The target was the acetolactate synthase small subunit from Permianibacter.

Target sequence: MESVMFLTVRNNEGALERLLRVTRHRGFAVQSLQVQNSRSQDIYDVTLRLTGERATENLSRQLGKLVDVMSVNAVAEPMLLRSAV

Starting nanobody, numbered sequentially rather than by an antibody scheme: QVQLQESGGGLVQAGGSLRLSCAASGSISSTNPMGWYRQAPGKQREFVAISFGRTTIYAGSVKGRFTISRDNAKNTVYLQMNSLEPEDTAVYYCNVARGFEQYWGQGTQVTVSA

A model of the two together, with the target as the first chain:
């Protein structure tokens, strides 16, 4: 099962590393990570593609608890996105 | 809450172009992904395109023909549809995500005649 999440992450030291650590600790494989500085340069716009056997709601909640993470947004109908690029 | 208003649909001949617009009102910002989905009669709704920051993602069937763009100051997303084919005929829905909540517009009809 493939899922896509869009996150806004503060550009703190170690922020991306913590995001990936939580993701993998929850049993998800990271298929891709796209990171761009936002216009403000204090914020990353993150696109996270991942696969796993579990629903992503618990992962999204845990990622949202990170001090670095400002928002986590689910993609509508994520199964329809797996063949898109 | 969030309200979405689509516009720009209509009837066009194959090979033609249309530009859809979707204005969002309510509690959203540039951090909320916005995108387009479509549903033809008797078929399941399918993904078309999504915009988040500088990231854009397209369904394979529209890549190269459709372009999503966004005006964050107006909370408005656009879909430029070129080289339209009859198979593009559908109701096009705007979507914005806020957390796990999905907000949808009423839809705008696009009809492509042969």
């Amino acid at each position: 099962m493939e899922s896509v999440m869009f996150l806004t992450v503060r550009n703190n030291e170690g922020a991306l590393e913590r995001l990936l650590r939580v993701t993998r600790h929850r049993g998800f494989a990271v298929q891709s990570l796209q990171v761009q500085n936002s216009r403000s340069q204090d914020i990353y716009d993150v696109t996270l593609r991942l696969t796993g056997e579990r629903a992503t709601e618990n992962l999204s909640r845990q990622l949202g608890k990170l001090v670095d993470v400002m928002s986590v947004n689910a993609v509508a109908e994520p199964m329809l996105l797996r063949s898109a690029v | 809450q969030v309200q979405l208003q689509e516009s720009g649909g209509g009837l066009v001949q194959a090979g033609g172009s249309l530009r859809l617009s979707c204005a969002a009102s309510g509690s959203i910002s540039s951090t909320n992904p916005m995108g387009w989905y479509r549903q033809a009669p008797g078929k399941q709704r399918e993904f078309v395109a999504i915009s988040f920051g500088r990231t854009t993602i397209y369904a394979g069937s529209v890549k190269g023909r459709f372009t999503i763009s966004r005006d964050n100051a107006k909370n408005t997303v656009y879909l430029q549809m070129n080289s339209l084919e009859p198979e593009d005929t559908a109701v096009y829905y705007c979507n914005v995500a806020r957390g796990f909540e999905q907000y949808w517009g009423q839809g705008t009809q696009v009809t492509v005649s042969a």

All structures and effects on binding described here were computed, not measured.

## Step 1: P33L

P33, in the binder's CDR1, rested against target F6 and N73. With P33L, predicted affinity decreased. Leucine reached the same residues, but binder I50 lost F6 and binder Q102 lost its hydrogen bond to target A74, suggesting that the extra bulk disturbed the fit.

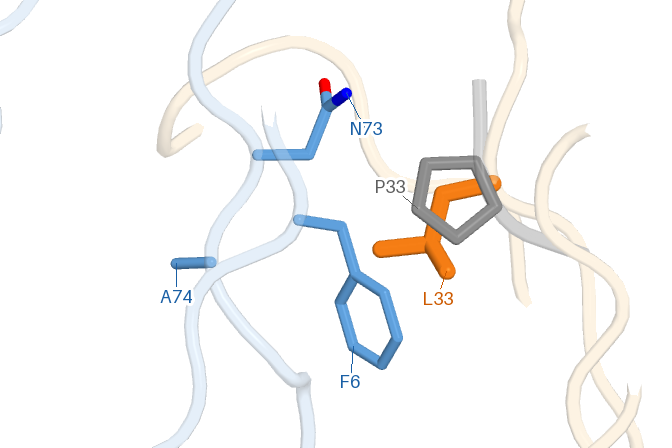
P33L near target F6, N73 and A74, with the old side chain gray, the new one orange and target residues blue. Here and below, any dashes link polar atoms that lie close in one sampled model; some don't hold up in repeat predictions, and the text doesn't count them.

## Step 2: P33S

P33S replaced the same proline with a small polar residue. Computed binding went down. Serine kept target F6 but not N73, and several contacts elsewhere disappeared. Proline's compact, rigid ring probably fitted this spot better than either replacement.

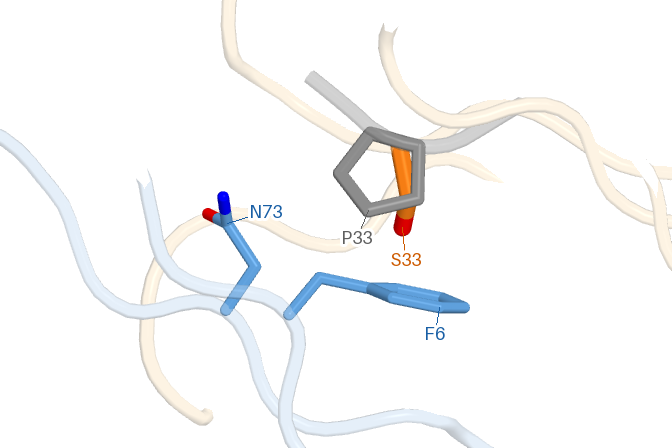
P33S beside target F6 and N73.

## Step 3: Y58L and F100S

Binder Y58 shared a backbone hydrogen bond with target V85, while F100 in CDR3 lay against target E57, S60 and A74. Y58L with F100S left predicted affinity about the same, and the parent was kept. L58 only grazed the target and S100 made no stable contact, so the original interactions may have contributed little.

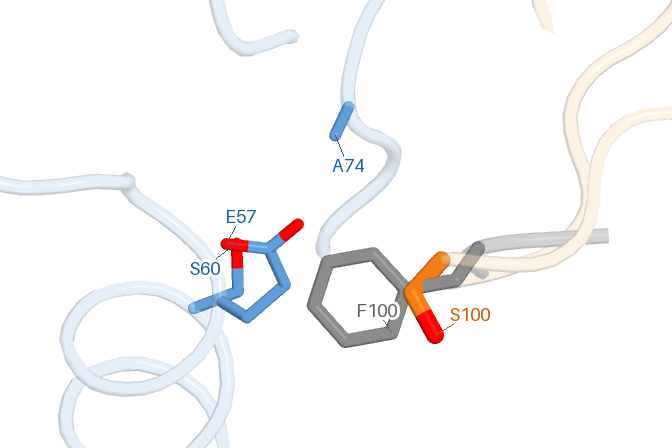
F100S with target E57, S60 and A74.

## Step 4: I50E and R98K

I50E changed a CDR2 residue touching target F6, and R98K a CDR3 residue that brushed target N73. The pair was computed to be unfavorable. Both contacts persisted, but a carboxylate now lay against a hydrophobic ring, and binder R54 approached the like-charged target R39. Either could have been costly.

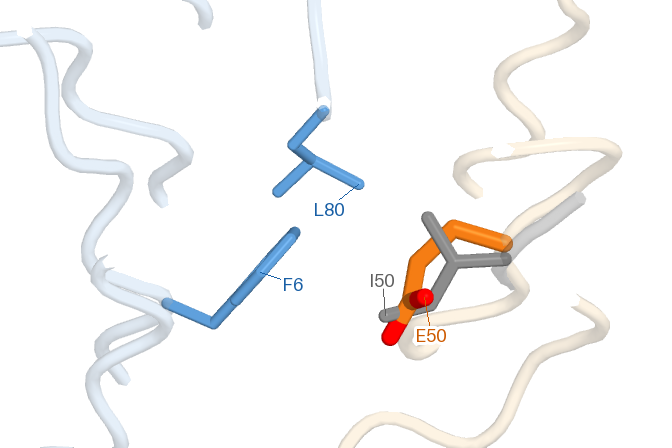
I50E near target F6 and L80.

## Step 5: I57N

I57N altered another CDR2 isoleucine that leaned on target F6. The mutation was expected to hurt. Asparagine contacted target L81 instead, and the loss of hydrophobic cover on F6 was a plausible cause.

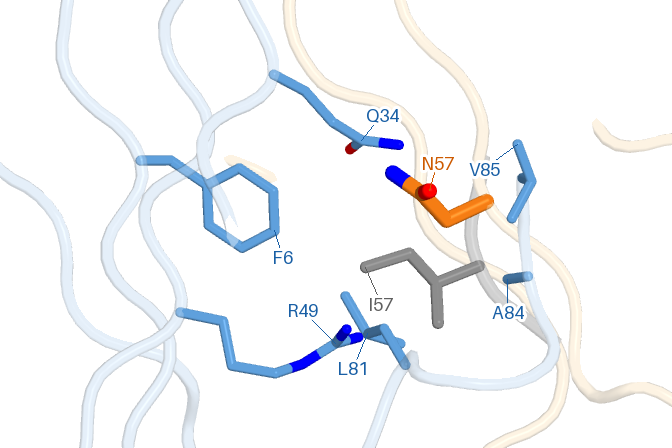
I57N among target F6, Q34, L81 and A84.

## Step 6: I50T and G99D

I50T, beside target F6, came with G99D in CDR3, where the glycine backbone hydrogen-bonded to target N73 and A74. This variant was a poorer predicted binder. Threonine still met F6, but aspartate lost both bonds. That loss may have mattered, although neither mutation was tested alone.

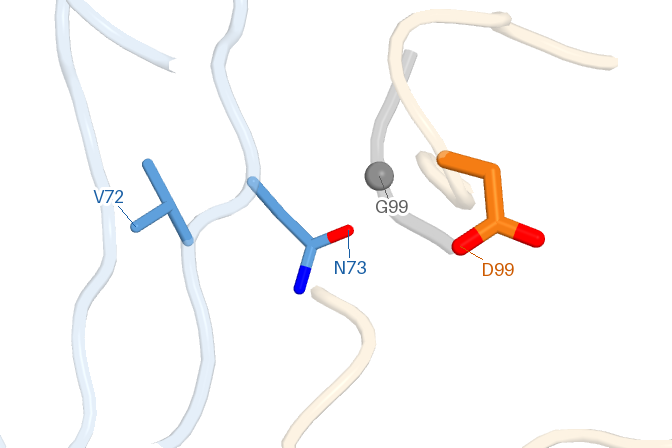
G99D next to target V72 and N73.

## Step 7: A97I

A97I enlarged a CDR3 alanine that scarcely reached target N73 and A74. Predicted affinity increased, and this design became the parent. Isoleucine settled against target F6, N73, A74 and V75, and binder Q102 also gained V75. Filling space over these strands apparently outweighed two framework losses: binder Y37's contacts with target A76, and binder R45's salt bridge to target E77.

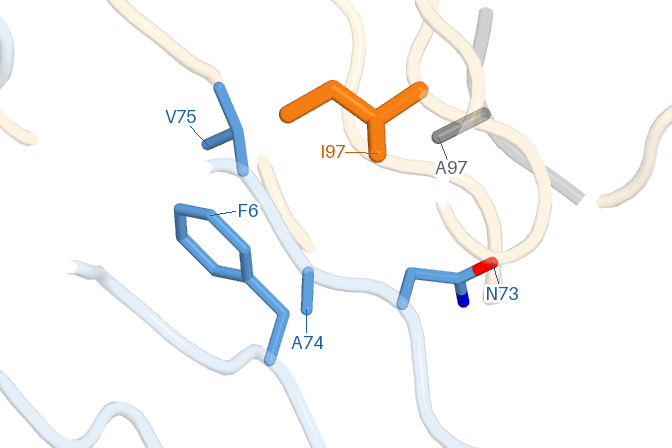
A97I with target F6, N73, A74 and V75.

## Step 8: R98H

Binder R98 made only glancing contact with target N73. R98H left computed binding essentially unchanged and was not retained. Histidine was equally peripheral, which probably explained the indifference.

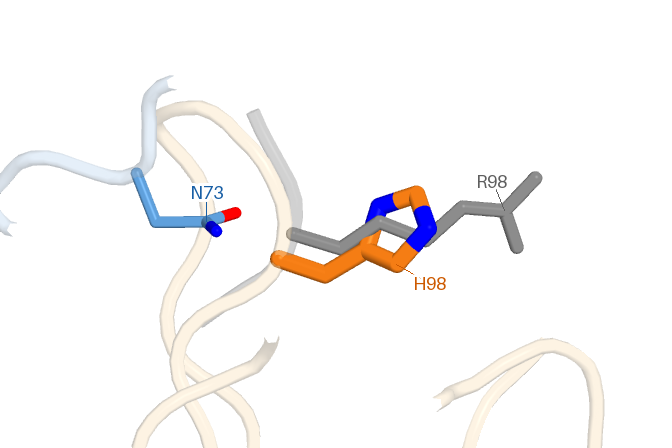
R98H beside target N73.

## Step 9: T55Q

T55Q lengthened a CDR2 residue that was barely within reach of target Q34, Q36 and T47. Predicted affinity held level, so the parent stayed. Glutamine lay against Q34 and Q36 and hydrogen-bonded to target T47 and the backbones of Q34 and D45. The cost of shedding water, or binder R54's new proximity to target R39, may have offset these gains.

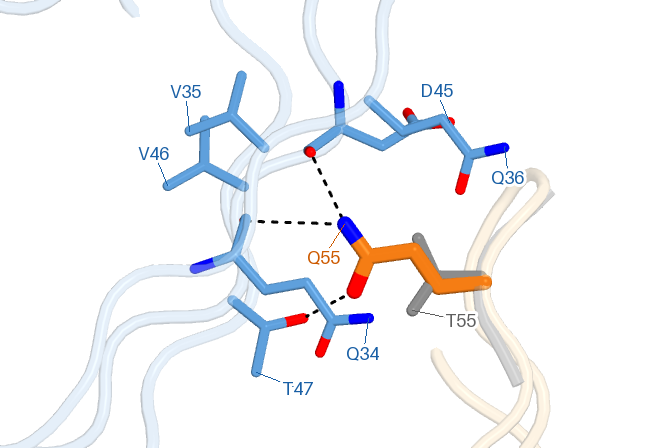
T55Q among target Q34, Q36, D45 and T47.

## Step 10: Y58H

Y58H replaced the tyrosine whose backbone bonded to target V85. It was computed to be roughly neutral and was set aside. Histidine had no lasting target contact, again suggesting a dispensable bond.

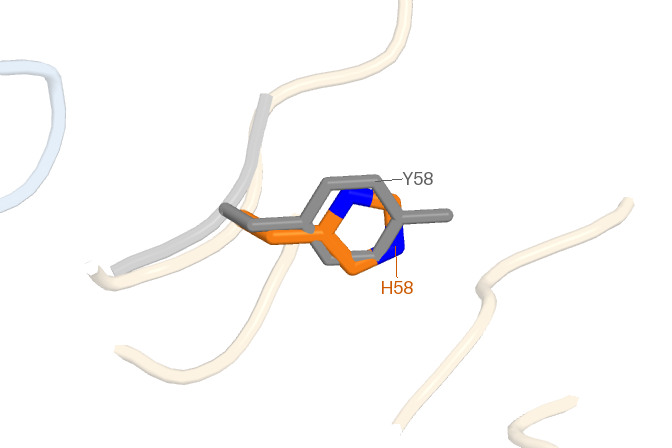
Y58H, with no target residue close enough to draw.

## Step 11: Y58E and G99P

Y58E and G99P changed residues whose backbones bonded to the target, the first to V85 and the second to N73 and A74. Computed binding went down. All these bonds disappeared. Since position 58 had tolerated such a loss, the likelier cause was proline, which lacks an amide hydrogen and restricts backbone shape.

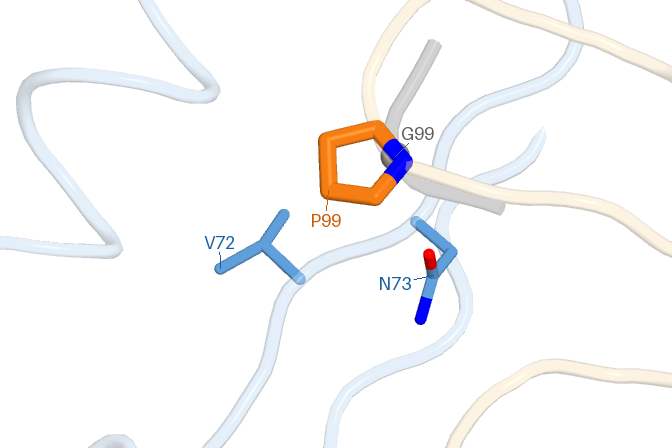
G99P near target V72 and N73.

## Step 12: I57V and G99S

In this parent, binder I57 only skimmed target F6, Q34, T47, A84 and V85, while binder G99 bonded to N73 and A74. I57V with G99S gave a poorer predicted binder. Valine brushed only Q34 and serine preserved both bonds, so the contacts offered no clear explanation.

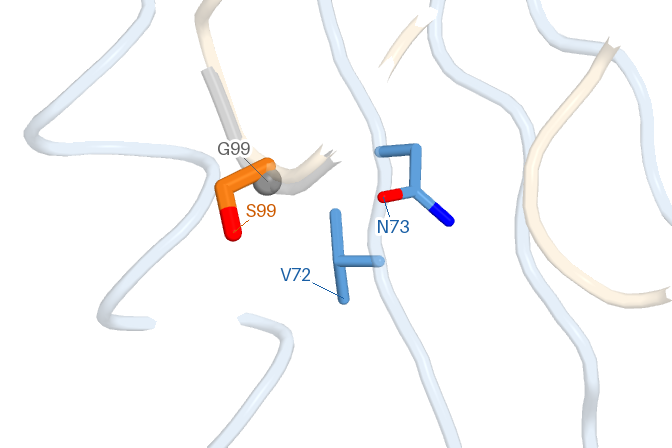
G99S beside target V72 and N73.

## Step 13: T31S and G99R

T31S shortened a CDR1 residue that touched target T8 and bonded through its backbone to N73, while G99R replaced the glycine bonded to N73 and A74. Predicted affinity hardly moved, and neither was kept. The hydrogen bonds all survived, though the T8 contact did not. Position 99 evidently did not require glycine.

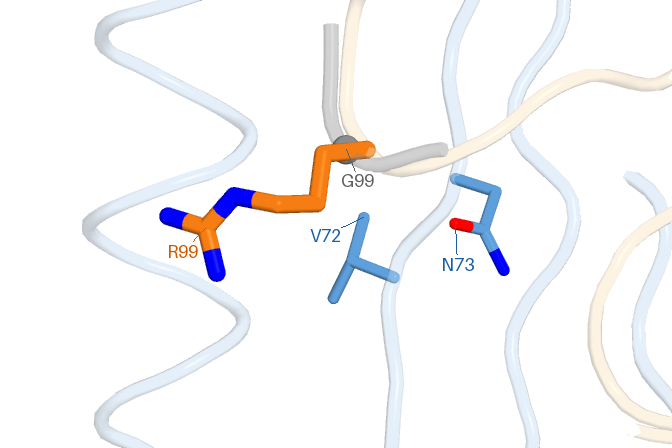
G99R with target V72 and N73.

## Step 14: F52Y and Q102Y

F52 in the binder's CDR2 covered target F6, L7, T8 and D45, and Q102 in CDR3 touched target V75. Together, F52Y and Q102Y were expected to hurt. The tyrosines added hydrogen bonds to target L7, T8 and A76, but binder I97 lost F6. That packing may have been worth more than the polar gains.

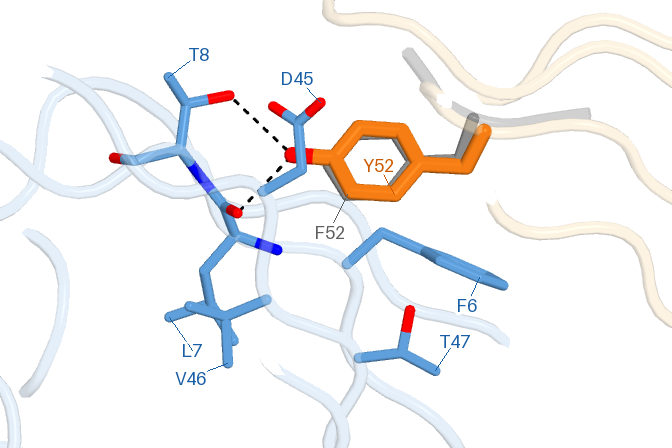
F52Y among target F6, L7, T8 and D45.

## Step 15: P33G and F52Y

P33G and F52Y changed two binder residues that both rested on target F6. Predicted affinity decreased sharply. Glycine merely grazed target N73, tyrosine kept F6 and bonded to target T47, and binder I97 again lost F6. Removing proline probably loosened this cluster, although its effect was not isolated.

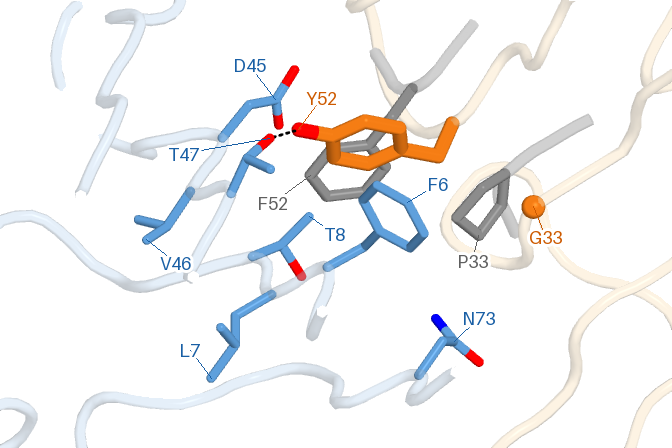
F52Y and P33G near target F6, T47 and N73.

## Step 16: I50Y and A59V

I50Y enlarged a residue on target F6, and A59V one at the fringe of target S83 and A84. Computed binding stayed about level, and the parent remained. Tyrosine spanned target F6 and L80, and valine met S83, while binder K63 lost its packing against target V85. There seemed to be room for a ring, without net benefit.

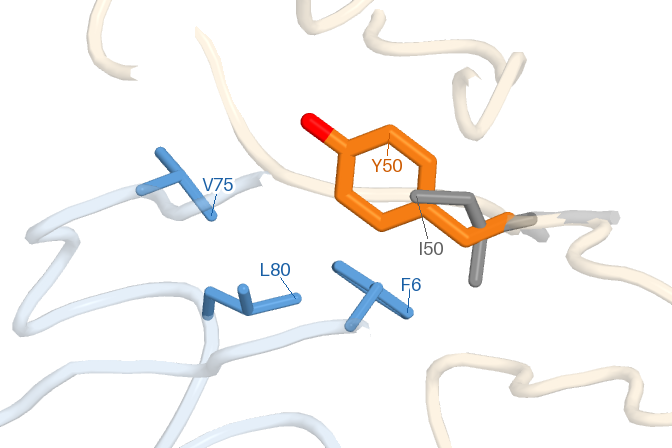
I50Y with target F6, V75 and L80.

## Step 17: F52K and I57R

F52K replaced the ring over target F6, L7, T8 and D45, and I57R the isoleucine loosely touching F6 and its surroundings. The result was a far poorer predicted binder. Lysine formed a salt bridge with D45 and hydrogen bonds to L7 and T8, while arginine bonded to target Q34. These perhaps failed to repay the cost of partly burying two charges.

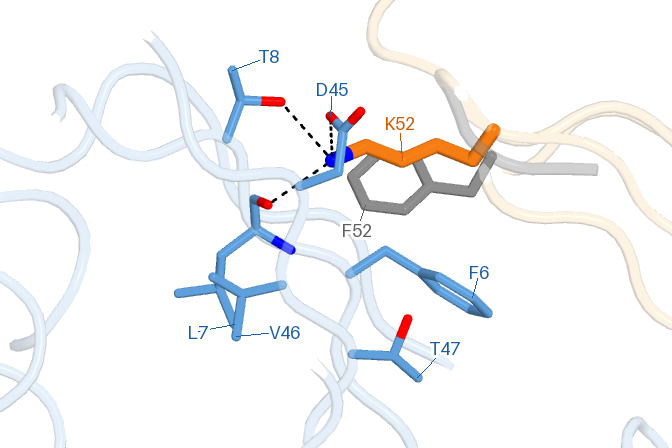
F52K among target F6, L7, T8 and D45.

## Step 18: I57F and F100L

I57F put a ring at that loosely engaged position, and F100L removed one lying against target T56, E57 and A74. Computed binding went up, and both mutations entered the parent. F57 packed against target Q34, T47 and A84, whereas L100 kept only E57. Better filling at 57 was the likelier reason, though the pair was never separated.

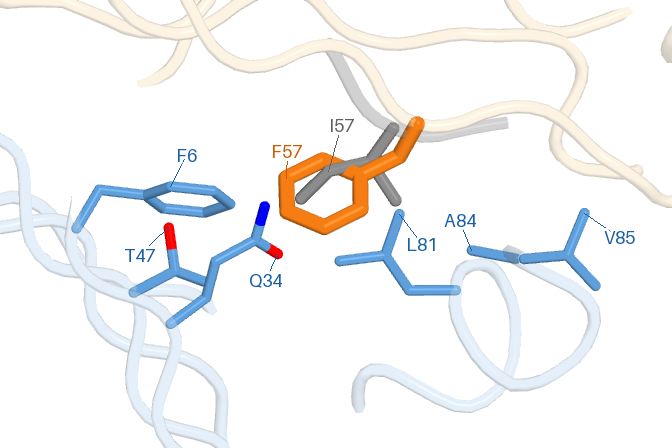
I57F near target F6, Q34, T47 and A84.

## Step 19: F52S and T55Q

F52S removed the ring covering target F6, L7, T8 and D45, and T55Q replaced a threonine now hydrogen-bonded to target Q36. The combination was computed to be favorable and was carried forward. Serine retained F6, glutamine touched D45 and bonded to target T47 and the Q34 backbone, and binder R54 gained a salt bridge to D45. Since T55Q alone had been neutral in an earlier parent, the smaller serine may have let the loop settle differently.

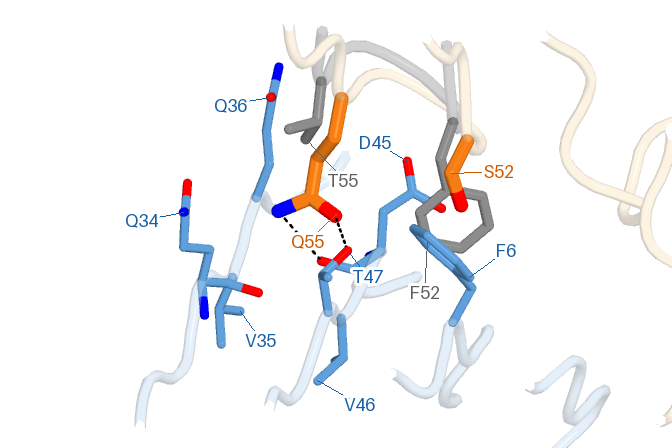
T55Q and F52S with target F6, Q34, D45 and T47.

## The final design

The best design carried F52S, T55Q, I57F, A97I and F100L. It was a far better predicted binder than the starting nanobody, with a confidently modelled interface.

Final sequence: QVQLQESGGGLVQAGGSLRLSCAASGSISSTNPMGWYRQAPGKQREFVAISSGRQTFYAGSVKGRFTISRDNAKNTVYLQMNSLEPEDTAVYYCNVIRGLEQYWGQGTQVTVSA

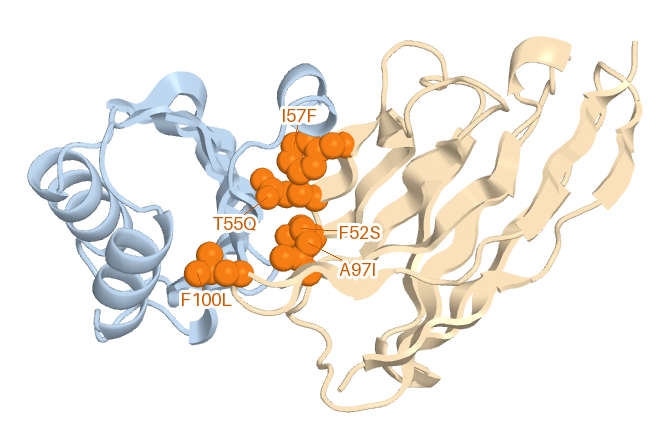
The final complex, with the target pale blue, the binder pale orange and the changed side chains as orange spheres.

## What this target wants

The predictions favored hydrophobic cover around target F6, supplied by the binder's proline at 33, isoleucines at 50 and 97, and phenylalanine at 57. Nearby, they favored a small serine at 52 paired with glutamine at 55, with Q55 and R54 engaging target Q34, D45 and T47. The backbones of binder 31 and 99 held target N73, with 99 also bonding to A74, and framework F47 covered target L80, L81 and A84. Binder positions 58, 98 and 100 appeared more forgiving.

The predictions disfavored replacing binder P33 or putting asparagine at 57. In paired mutations, they also disfavored glutamate or threonine at 50, tyrosine at 52, positive charges at 52 and 57, and residues at 99 that broke its backbone bonds. Extra hydrogen bonds alone did not reliably raise predicted affinity.